Side-chain replacements in a minibinder against a Streptomyces MBL fold metallo-hydrolase

The target is an MBL fold metallo-hydrolase from Streptomyces, possibly a single domain of it: MVSGLRSLGADPSTIKYVVVTHGHGDHFGGAQYLADRYGARVMMAPADWDLLASTSPANAPTRDLDITDGQKLTLGGTTVTLNHTPGHTPGTVSPLFPARWRGRTHTAMLWGGTNPPAATANKETYLSSALTFASRARRAGVDVELSNHGFADYGLERMEELRSAPNGRENPFVVGTSTAQRFMKIVETMLRGRIAQDQQAATTTATTMAATNAPTAACC

The starting design is an 89-residue minibinder: MKIKVTFEDVEESDEDEEKIKEEYKYNSRLERLIEFFYNWFKSLKVKIFKLPKDENIIVLAKKLNEKILVYILLDAKTFDILDAGVVEQ

In silico complex, binder last:
């Protein structure tokens, strides 16, 4: 996050808030530095502040501001909506925010989750979050997709295209509403595949257990 | 038009994978989608092939096991995402 901000020429001394999308070490790096050096306020969902407290990772930011689902953060006429999208971690956050390009206002999203969690119940939570966030993004007219994970949003490529052709060219971050929704469809589809895999493994285990162990408390 | 990928499509695709990889080895959109599969499944084993029934479509597919297949459909010229699906057998 910090490196990307500086690459775009932004002055870090003007940063008032750092939104940490989830409480894993590679995602909160630099948050405390911005707080110490520039007085920035660090924001994270309560469940991931609790995750940091329980895991005590090196360089964890000191607990500061909590994020609640749908919370609006307004800075200088710009409003960011912070969505609680649990799944990857219990406190994963996915922002929606306005972006301007050549006099037009666009709506951007950042999916805060990454790879799915191990437990099937947490994968189901992730799926619910992805479906809810996709619906909110559609209603907001999201046509810009940004991600720190580079792979699905082509972030590094898009920044390079913007650098090399700044004028008179289409903004590569403006993907359109259909493409933004197809990105969320990929997230949904891949997660449904993992859940189906888990369910088949559980059915196989239950069938084996029924064949070898007499059921003691069948339902009823 | 709804395009569906089958286990047979994936099983019969082995001959095309090296040609596709060589043809598009510097395409950063394709490389980023392979990276997405890695981050999602912790595996770089992804089958890449042109759909036999429609060569304008590139398929990225992963068999999760013998019964579950996931895939993404891409436009062969633009690498835009067209669709994604899960197949159970």
């Amino acid at each position: 996050m910090v490196s990307g901000l500086r690459s775009l020429g932004a002055d870090p001394s003007t940063i008032k808030y750092v939104v940490v999308t989830h409480g894993h070490g590679d995602h909160f790096g630099g948050a405390q530095y911005l707080a110490d050096r520039y007085g920035a306020r660090v924001m994270m969902a309560p469940a991931d502040w609790d995750l940091l407290a329980s895991t005590s990772p090196a360089n964890a930011p000191t607990r500061d501001l909590d994020i609640t689902d749908g919370q609006k953060l307004t800075l200088g006429g710009t409003t960011v909506t912070l969505n609680h999208t649990p799944g990857h971690t219990p406190g994963t956050v996915s922002p929606l925010f306005p972006a301007r390009w050549r006099g037009r206002t666009h709506t951007a999203m950042l999916w805060g989750g990454t790879n799915p969690p191990a437990a099937t119940a947490n994968k189901e939570t992730y799926l619910s979050s992805a479906l809810t966030f996709a619906s909110r993004a559609r209603r907001a007219g999201v046509d810009v997709e940004l991600s720190n994970h580079g792979f699905a949003d082509y972030g590094l490529e898009r920044m390079e295209e913007l650098r090399s052709a700044p004028n008179g060219r289409e903004n590569p971050f403006v993907v359109g509403t259909s493409t933004a929704q197809r990105f969320m469809k990929i997230v949904e589809t891949m997660l449904r595949g993992r859940i189906a895999q888990d369910q088949q493994a559980a059915t196989t285990t239950a069938t084996t257990m029924a064949a070898t162990n007499a059921p003691t408390a069948a339902c009823c | 038009m709804k395009i569906k990928v089958t286990f047979e499509d994936v099983e019969e695709s082995d001959e095309d994978e090296e040609k596709i990889k060589e043809e598009y080895k510097y395409n950063s959109r394709l490389e980023r989608l392979i990276e997405f599969f890695y981050n999602w499944f912790k595996s770089l084993k992804v089958k890449i092939f042109k759909l036999p029934k429609d060569e304008n479509i590139i398929v990225l597919a992963k068999k999760l096991n013998e019964k579950i297949l996931v895939y993404i459909l891409l436009d062969a010229k633009t690498f835009d995402i067209l669709d994604a699906g899960v197949v159970e057998q």

Every structure and outcome here is a computational prediction, untested by experiment.

The binder rests its third helix and part of its sheet against a target helix that includes Arg182 through Gln200. The binder's Phe37, Trp40, Phe41, Val70 and Ile72 surround the target's Met190, while Phe36, Ile81 and Ala84 cover its Ile186. Throughout, residues numbered above 100 are the target's and the rest are the binder's. Each candidate is made from, and compared with, the best design so far, called the template.

1. The first candidate combines S28K, F41D and I68T. Ser28 hydrogen-bonds to Glu157, Phe41 lies against Met190 and Arg194, and Ile68 meets Gly193, Ala196 and Gln200. By the score it is level with the template, which stays. The binder shifts, Lys28 and Thr68 make little contact, and Asp41 hydrogen-bonds to Gln197, perhaps offsetting the lost packing.

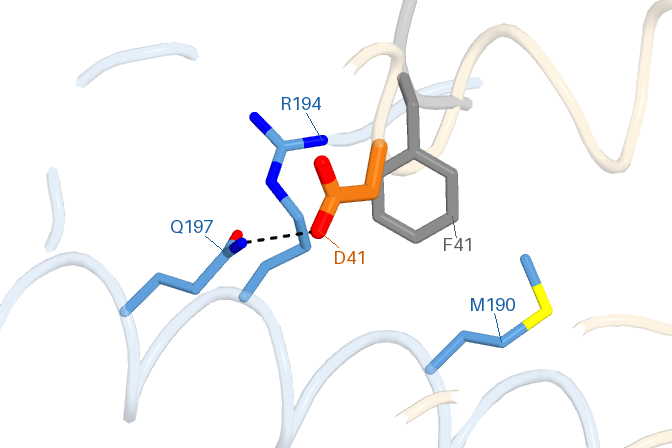
F41D beside Met190, Arg194 and Gln197, with the old side chain gray, the new one orange and target residues blue. These views use one predicted model apiece and draw its polar contacts as dashes; some don't hold up in repeat predictions, and the text doesn't count them.

2. K42Q and G85F replace a lysine with no lasting partner and a glycine that grazes Thr189. The score hardly moves, and neither is kept. Gln42 only brushes Asn115, and Phe85 adds no real packing despite its size.

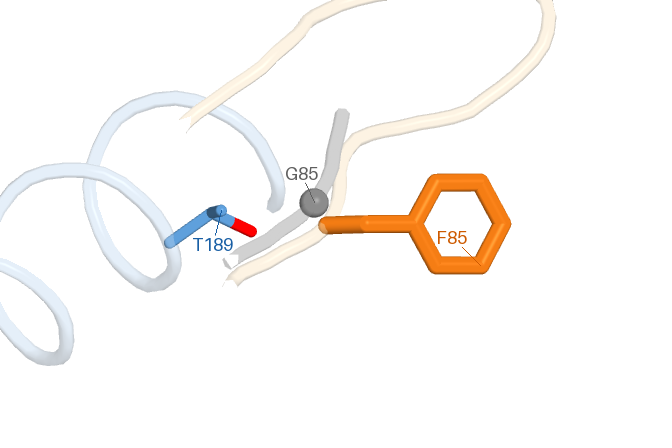
G85F beside the target's Thr189.

3. F36Y, F41W, Y71M and I81L come together. Phe36 and Ile81 cover Ile186, Ile81 also meets Arg182, Phe41 contacts Met190 and Arg194, and Tyr71 skims Met190. This candidate is far inferior by the score. No reliable binding arrangement is predicted, so contacts cannot identify the cause.

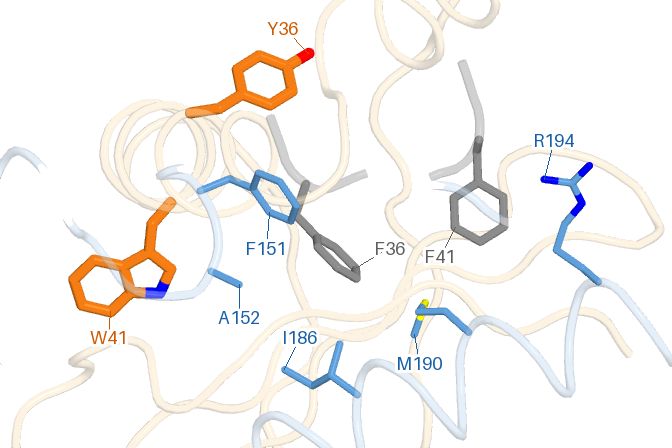
F36Y and F41W overlaid on the template's pose, near Phe151, Ile186, Met190 and Arg194.

4. The next replacements are E35D, K42E, I68M and I81L. Glu35 grazes Phe151, Lys42 is free, and Ile68 and Ile81 sit toward opposite ends of the target helix. By the score the result is greatly inferior, again without a dependable placement. I81L is shared with the previous candidate, making it a suspect, though it is not isolated.

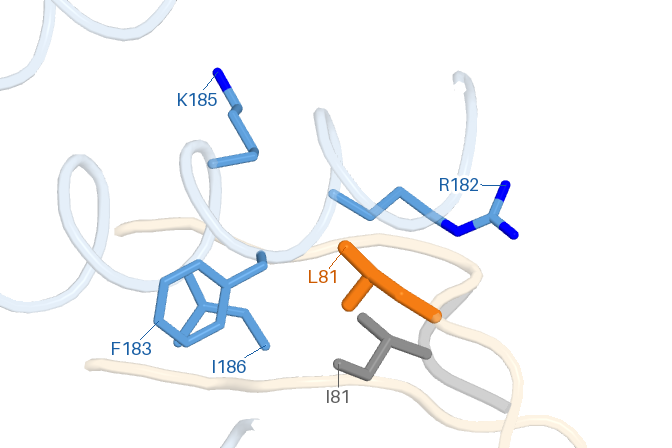
I81L overlaid on the template's pose, near Arg182, Phe183, Lys185 and Ile186.

5. I68V shortens the side chain facing Gly193, Ala196 and Gln200, while A84S adds a hydroxyl beside Ile186 and Thr189. The pair is superior by the score and enters the template. Val68 still covers Gly193 and Ala196, Ser84 hydrogen-bonds to Thr189, and Arg29 gains a salt bridge to Glu161. Pairing two hydroxyls with little added bulk plausibly helps, but either replacement could be responsible.

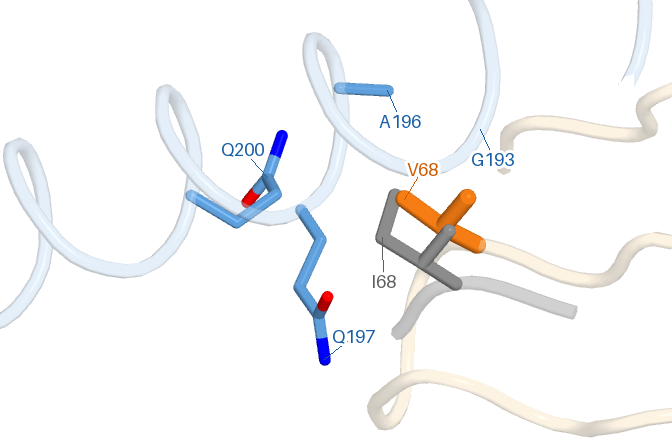
I68V beside the target's Gly193, Ala196, Gln197 and Gln200.

6. In the new template, Phe36 touches Phe151, Ala152, Ile186 and Met190, and Glu88 rests on Ala196. Making F36Q and E88L gives a candidate that is inferior by the score. The binder moves, Gln36 hydrogen-bonds to Glu145, and Leu88 scarcely reaches Ala196. A polar bond seems a poor trade for hydrophobic packing here.

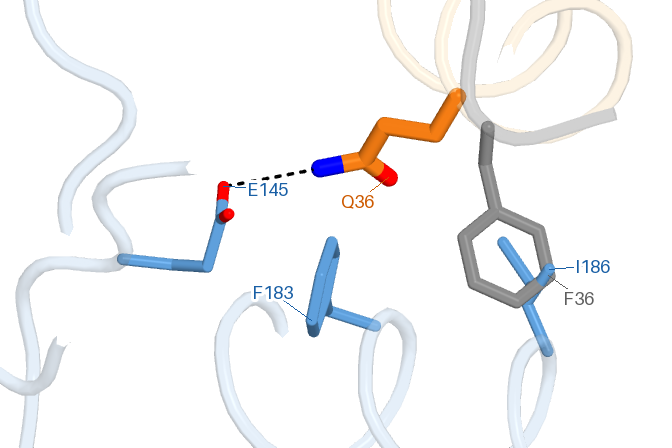
F36Q near Glu145, Phe183 and Ile186, with the template overlaid on the new pose.

7. W40N and F41L change neighboring aromatics. Trp40 nestles among Pro116, Tyr126, Phe151, Met190 and Leu191, and Phe41 meets Met190 and Arg194. The score marks this candidate as far inferior. In a shifted pose, Leu41 keeps Met190 but Asn40 holds nothing steadily, probably being too small and polar for the pocket.

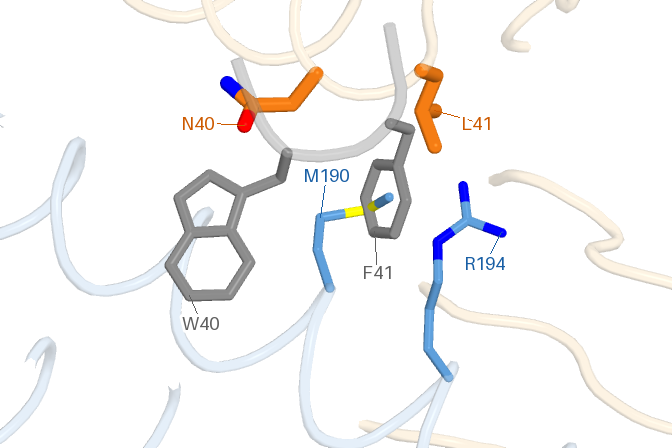
W40N and F41L near Met190 and Arg194, with the template overlaid on the new pose.

8. N39L alters a residue that brushes Asn115 and Gly150, and V68M lengthens the one over Gly193 and Ala196. Together they are markedly inferior by the score. Leu39 gains nothing, while Met68 trades Gly193 for Gln197 and Gln200 as the binder shifts. With candidate 4, this suggests that methionine fits poorly on the shallow glycine and alanine surface.

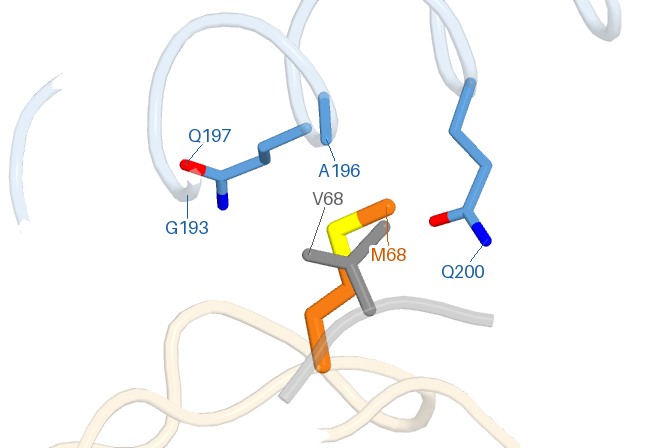
V68M beside the target's Gly193, Ala196, Gln197 and Gln200.

9. This candidate carries F36H, N39A, I72L and L82F. Phe36 sits in its hydrophobic patch, Ile72 touches Met190, and Asn39 and Leu82 make only glancing contacts. It proves inferior by the score. The pose changes, with His36 on Phe183, Leu72 on Thr189 and the other two unengaged. Polarity at position 36 may again be costly.

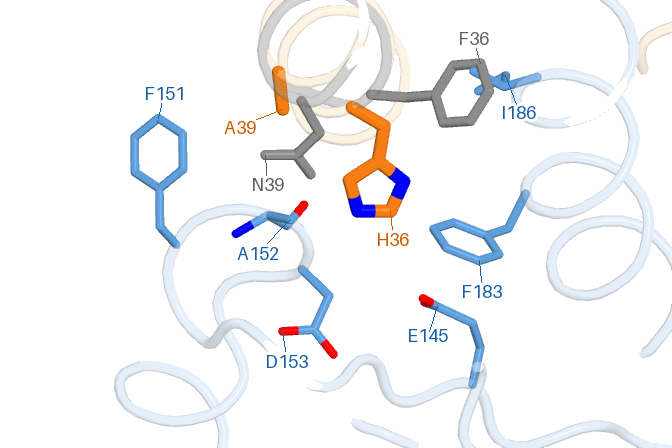
F36H and N39A near Glu145, Phe151, Phe183 and Ile186, with the template overlaid on the new pose.

10. S28D, F36Y, W40Y and F41V replace the serine against Glu157 and three aromatics around Met190. By the score, the combination is inferior. The binder repositions, Asp28 has no partner, Tyr36 leaves Phe151, and Val41 loses Arg194. Tyr40 hydrogen-bonds to Trp111 but gives up Pro116, Tyr126 and Leu191, so the added hydroxyls may favor a poorer seating.

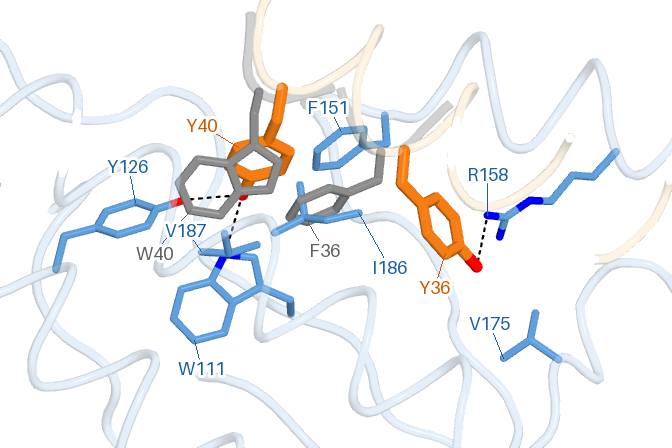
W40Y and F36Y near Trp111, Tyr126, Phe151, Ile186 and Val187, with the template overlaid on the new pose.

11. E31Q, E35R, N39I and W40F run along the binder's third helix. Neither glutamate has a steady contact, Asn39 brushes Asn115 and Gly150, and Trp40 fills the pocket by Tyr126. Superior by the score, this candidate becomes the template. Gln31 reaches Tyr154, and Arg35 forms a salt bridge with Glu157 and a hydrogen bond to the Phe151 backbone. Ile39 lies against Thr114, Phe151 and Ala152, while Phe40 keeps the pocket occupied. The gain likely comes from engaging more of the helix, with no single replacement isolated.

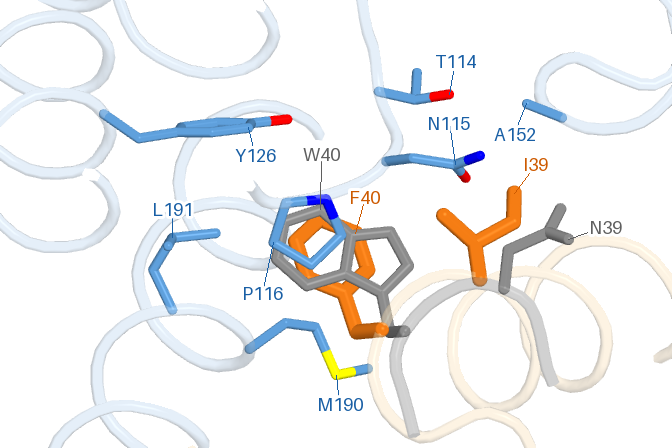
W40F and N39I among the target's Thr114, Pro116, Tyr126, Ala152, Met190 and Leu191.

12. F40Q, I72W, S84Y and E88F change the pocket residue and those touching Ile186, Thr189 and Ala196, respectively. The outcome is far inferior by the score. Gln40 hydrogen-bonds to Tyr126 and the Thr114 backbone but loses Pro116, Met190 and Leu191. The new rings all find contacts in a shifted pose, which apparently cannot repay the lost pocket packing.

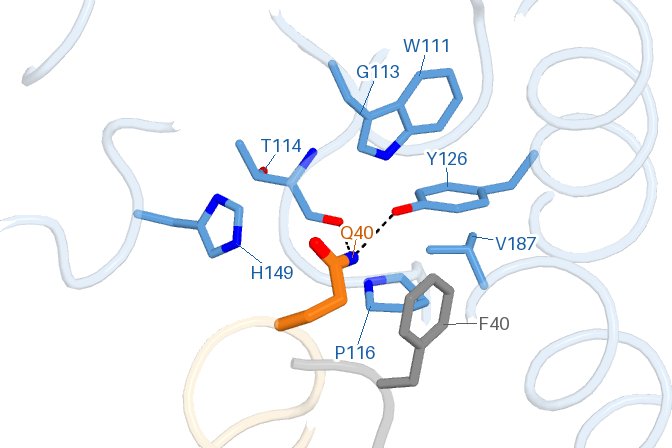
F40Q near Thr114, Pro116, Tyr126 and Val187, with the template overlaid on the new pose.

13. Next come S28E, F36L and I39E. Ser28 hydrogen-bonds to Glu161, Phe36 now contacts Phe183 and Ile186, and Ile39 meets Thr114, Phe151 and Ala152. The score is essentially unchanged, and the template stands. Glu28 forms a salt bridge with Arg158 but sits near the like-charged Glu161, and Glu39 retains only Thr114. Leu36 settles against Phe183 and Met190, suggesting that hydrophobicity matters more there than a ring.

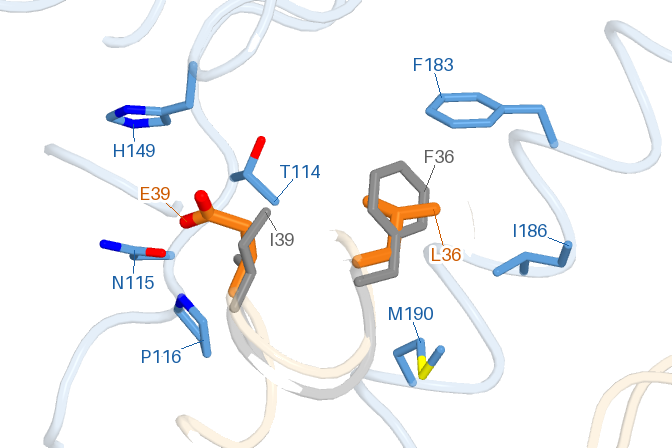
I39E and F36L near the target's Thr114, Asn115, Phe183, Ile186 and Met190.

14. R35L, F41W and L64Q replace the arginine paired with Glu157, the ring on Met190 and Arg194, and the leucine on Gly193 and Gln197. The candidate is greatly inferior by the score and cannot be placed with confidence. F41W also appears in candidate 3, so crowding by tryptophan is one possibility.

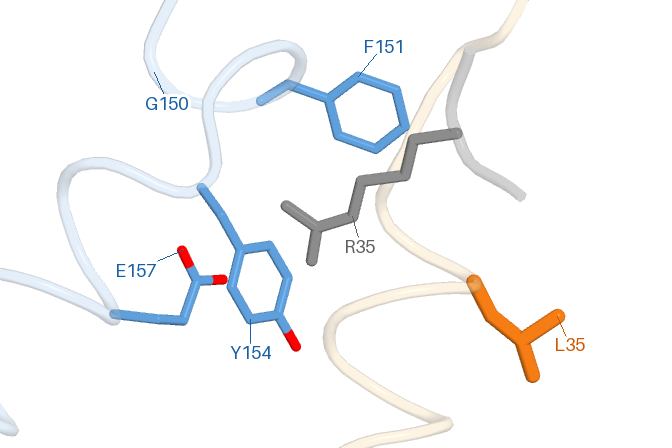
R35L overlaid on the template's pose, near Gly150, Phe151, Tyr154 and Glu157.

15. E22D shortens a residue with no lasting contact, and I81V trims the one on Arg182 and Ile186. The score shows a near tie, so neither is adopted. Asp22 stays free, and Val81 preserves both the packing and the backbone hydrogen bond to Arg182. Unlike leucine, valine shares isoleucine's beta branching, which may suit this strand.

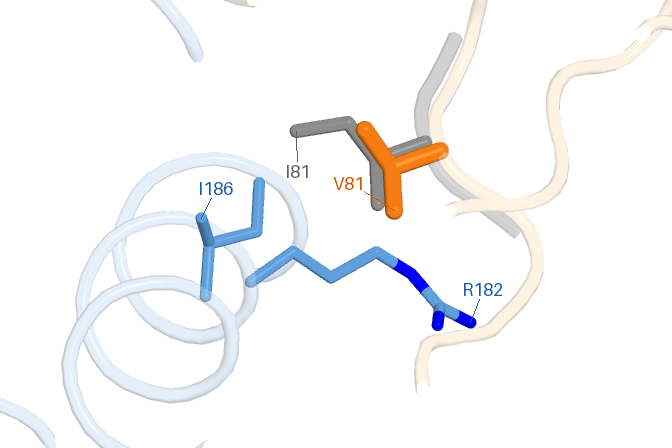
I81V beside the target's Arg182 and Ile186.

16. D16I, S28K and L64V are tried together. Asp16 has no steady partner, Ser28 contacts Tyr154 and Glu161, and Leu64 lies on Gly193 and Gln197. By the score this candidate is superior, and it becomes the template. Ile16 and Lys28 are unengaged, and Val64 keeps only its packing on Gln197. Elsewhere, Phe40 gains Thr114, Phe41 gains Gly193, and Lys42 hydrogen-bonds to Asn115. The smaller valine may let the binder's helix settle closer, though other contacts are lost and the cause is uncertain.

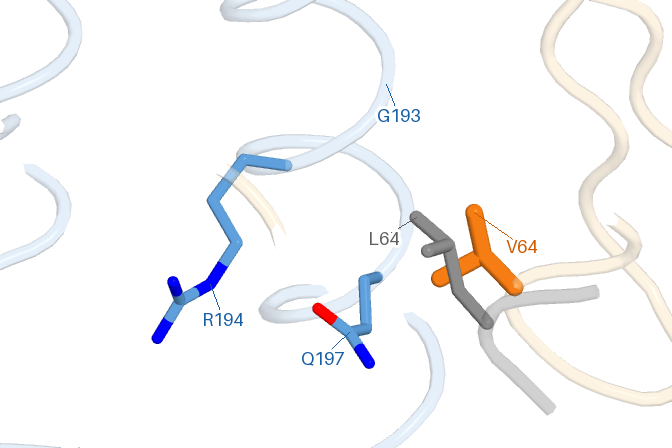
L64V beside the target's Gly193, Arg194 and Gln197.

17. K28E, F40L and K42L replace a free lysine, the pocket ring and the lysine bonded to Asn115. The result is far inferior by the score. Glu28 pairs with Arg158, but Leu42 loses the hydrogen bond and Leu40 no longer reaches Pro116, Tyr126 or Leu191. Since candidate 13 tolerates Glu28, an underfilled pocket or the lost bond is the likelier cause.

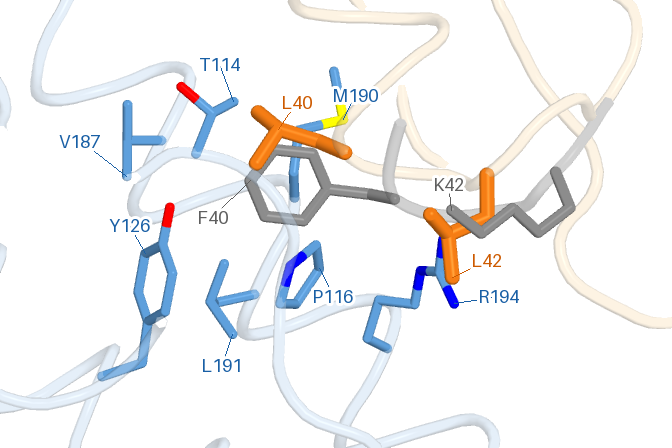
F40L and K42L near the target's Thr114, Pro116, Tyr126, Met190, Leu191 and Arg194.

The best design is candidate 16, far superior to the start by the score and with a confidently predicted interface. It carries D16I, S28K, E31Q, E35R, N39I, W40F, L64V, I68V and A84S.

Its sequence is: MKIKVTFEDVEESDEIEEKIKEEYKYNKRLQRLIRFFYIFFKSLKVKIFKLPKDENIIVLAKKVNEKVLVYILLDAKTFDILDSGVVEQ

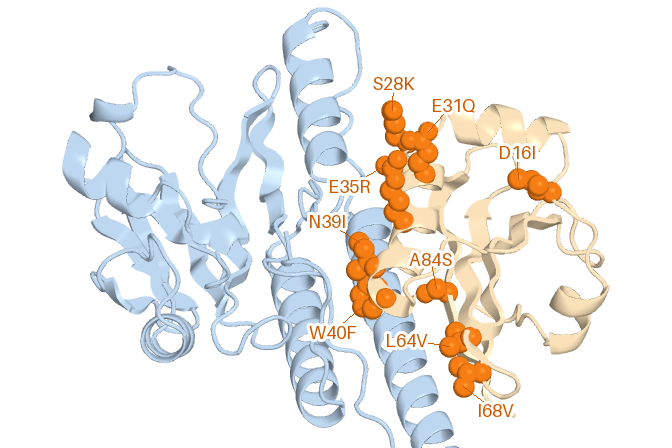
The final complex, with the target pale blue, the binder pale orange and side chains that differ from the start as orange spheres.

The predictions favor a hydrophobic face around the target's Ile186 and Met190, built from binder positions 36, 37, 40, 41, 70, 72 and 81. Because replacements come in groups, each preference is an inference. Position 40 does best with phenylalanine or tryptophan reaching Pro116, Tyr126 and Leu191, and position 36 with phenylalanine or leucine. Beta-branched side chains suit 39, 64, 68 and 81. Polar contacts line the rim: Arg32 with Glu145, Lys42 with Asn115, Asp83 with Lys185 and Ser84 with Thr189. Position 28 accepts either charge. The predictions disfavor polar groups at 36, tyrosine or the smaller nonaromatic residues tried at 40, tryptophan at 41, methionine at 68 and leucine at 81.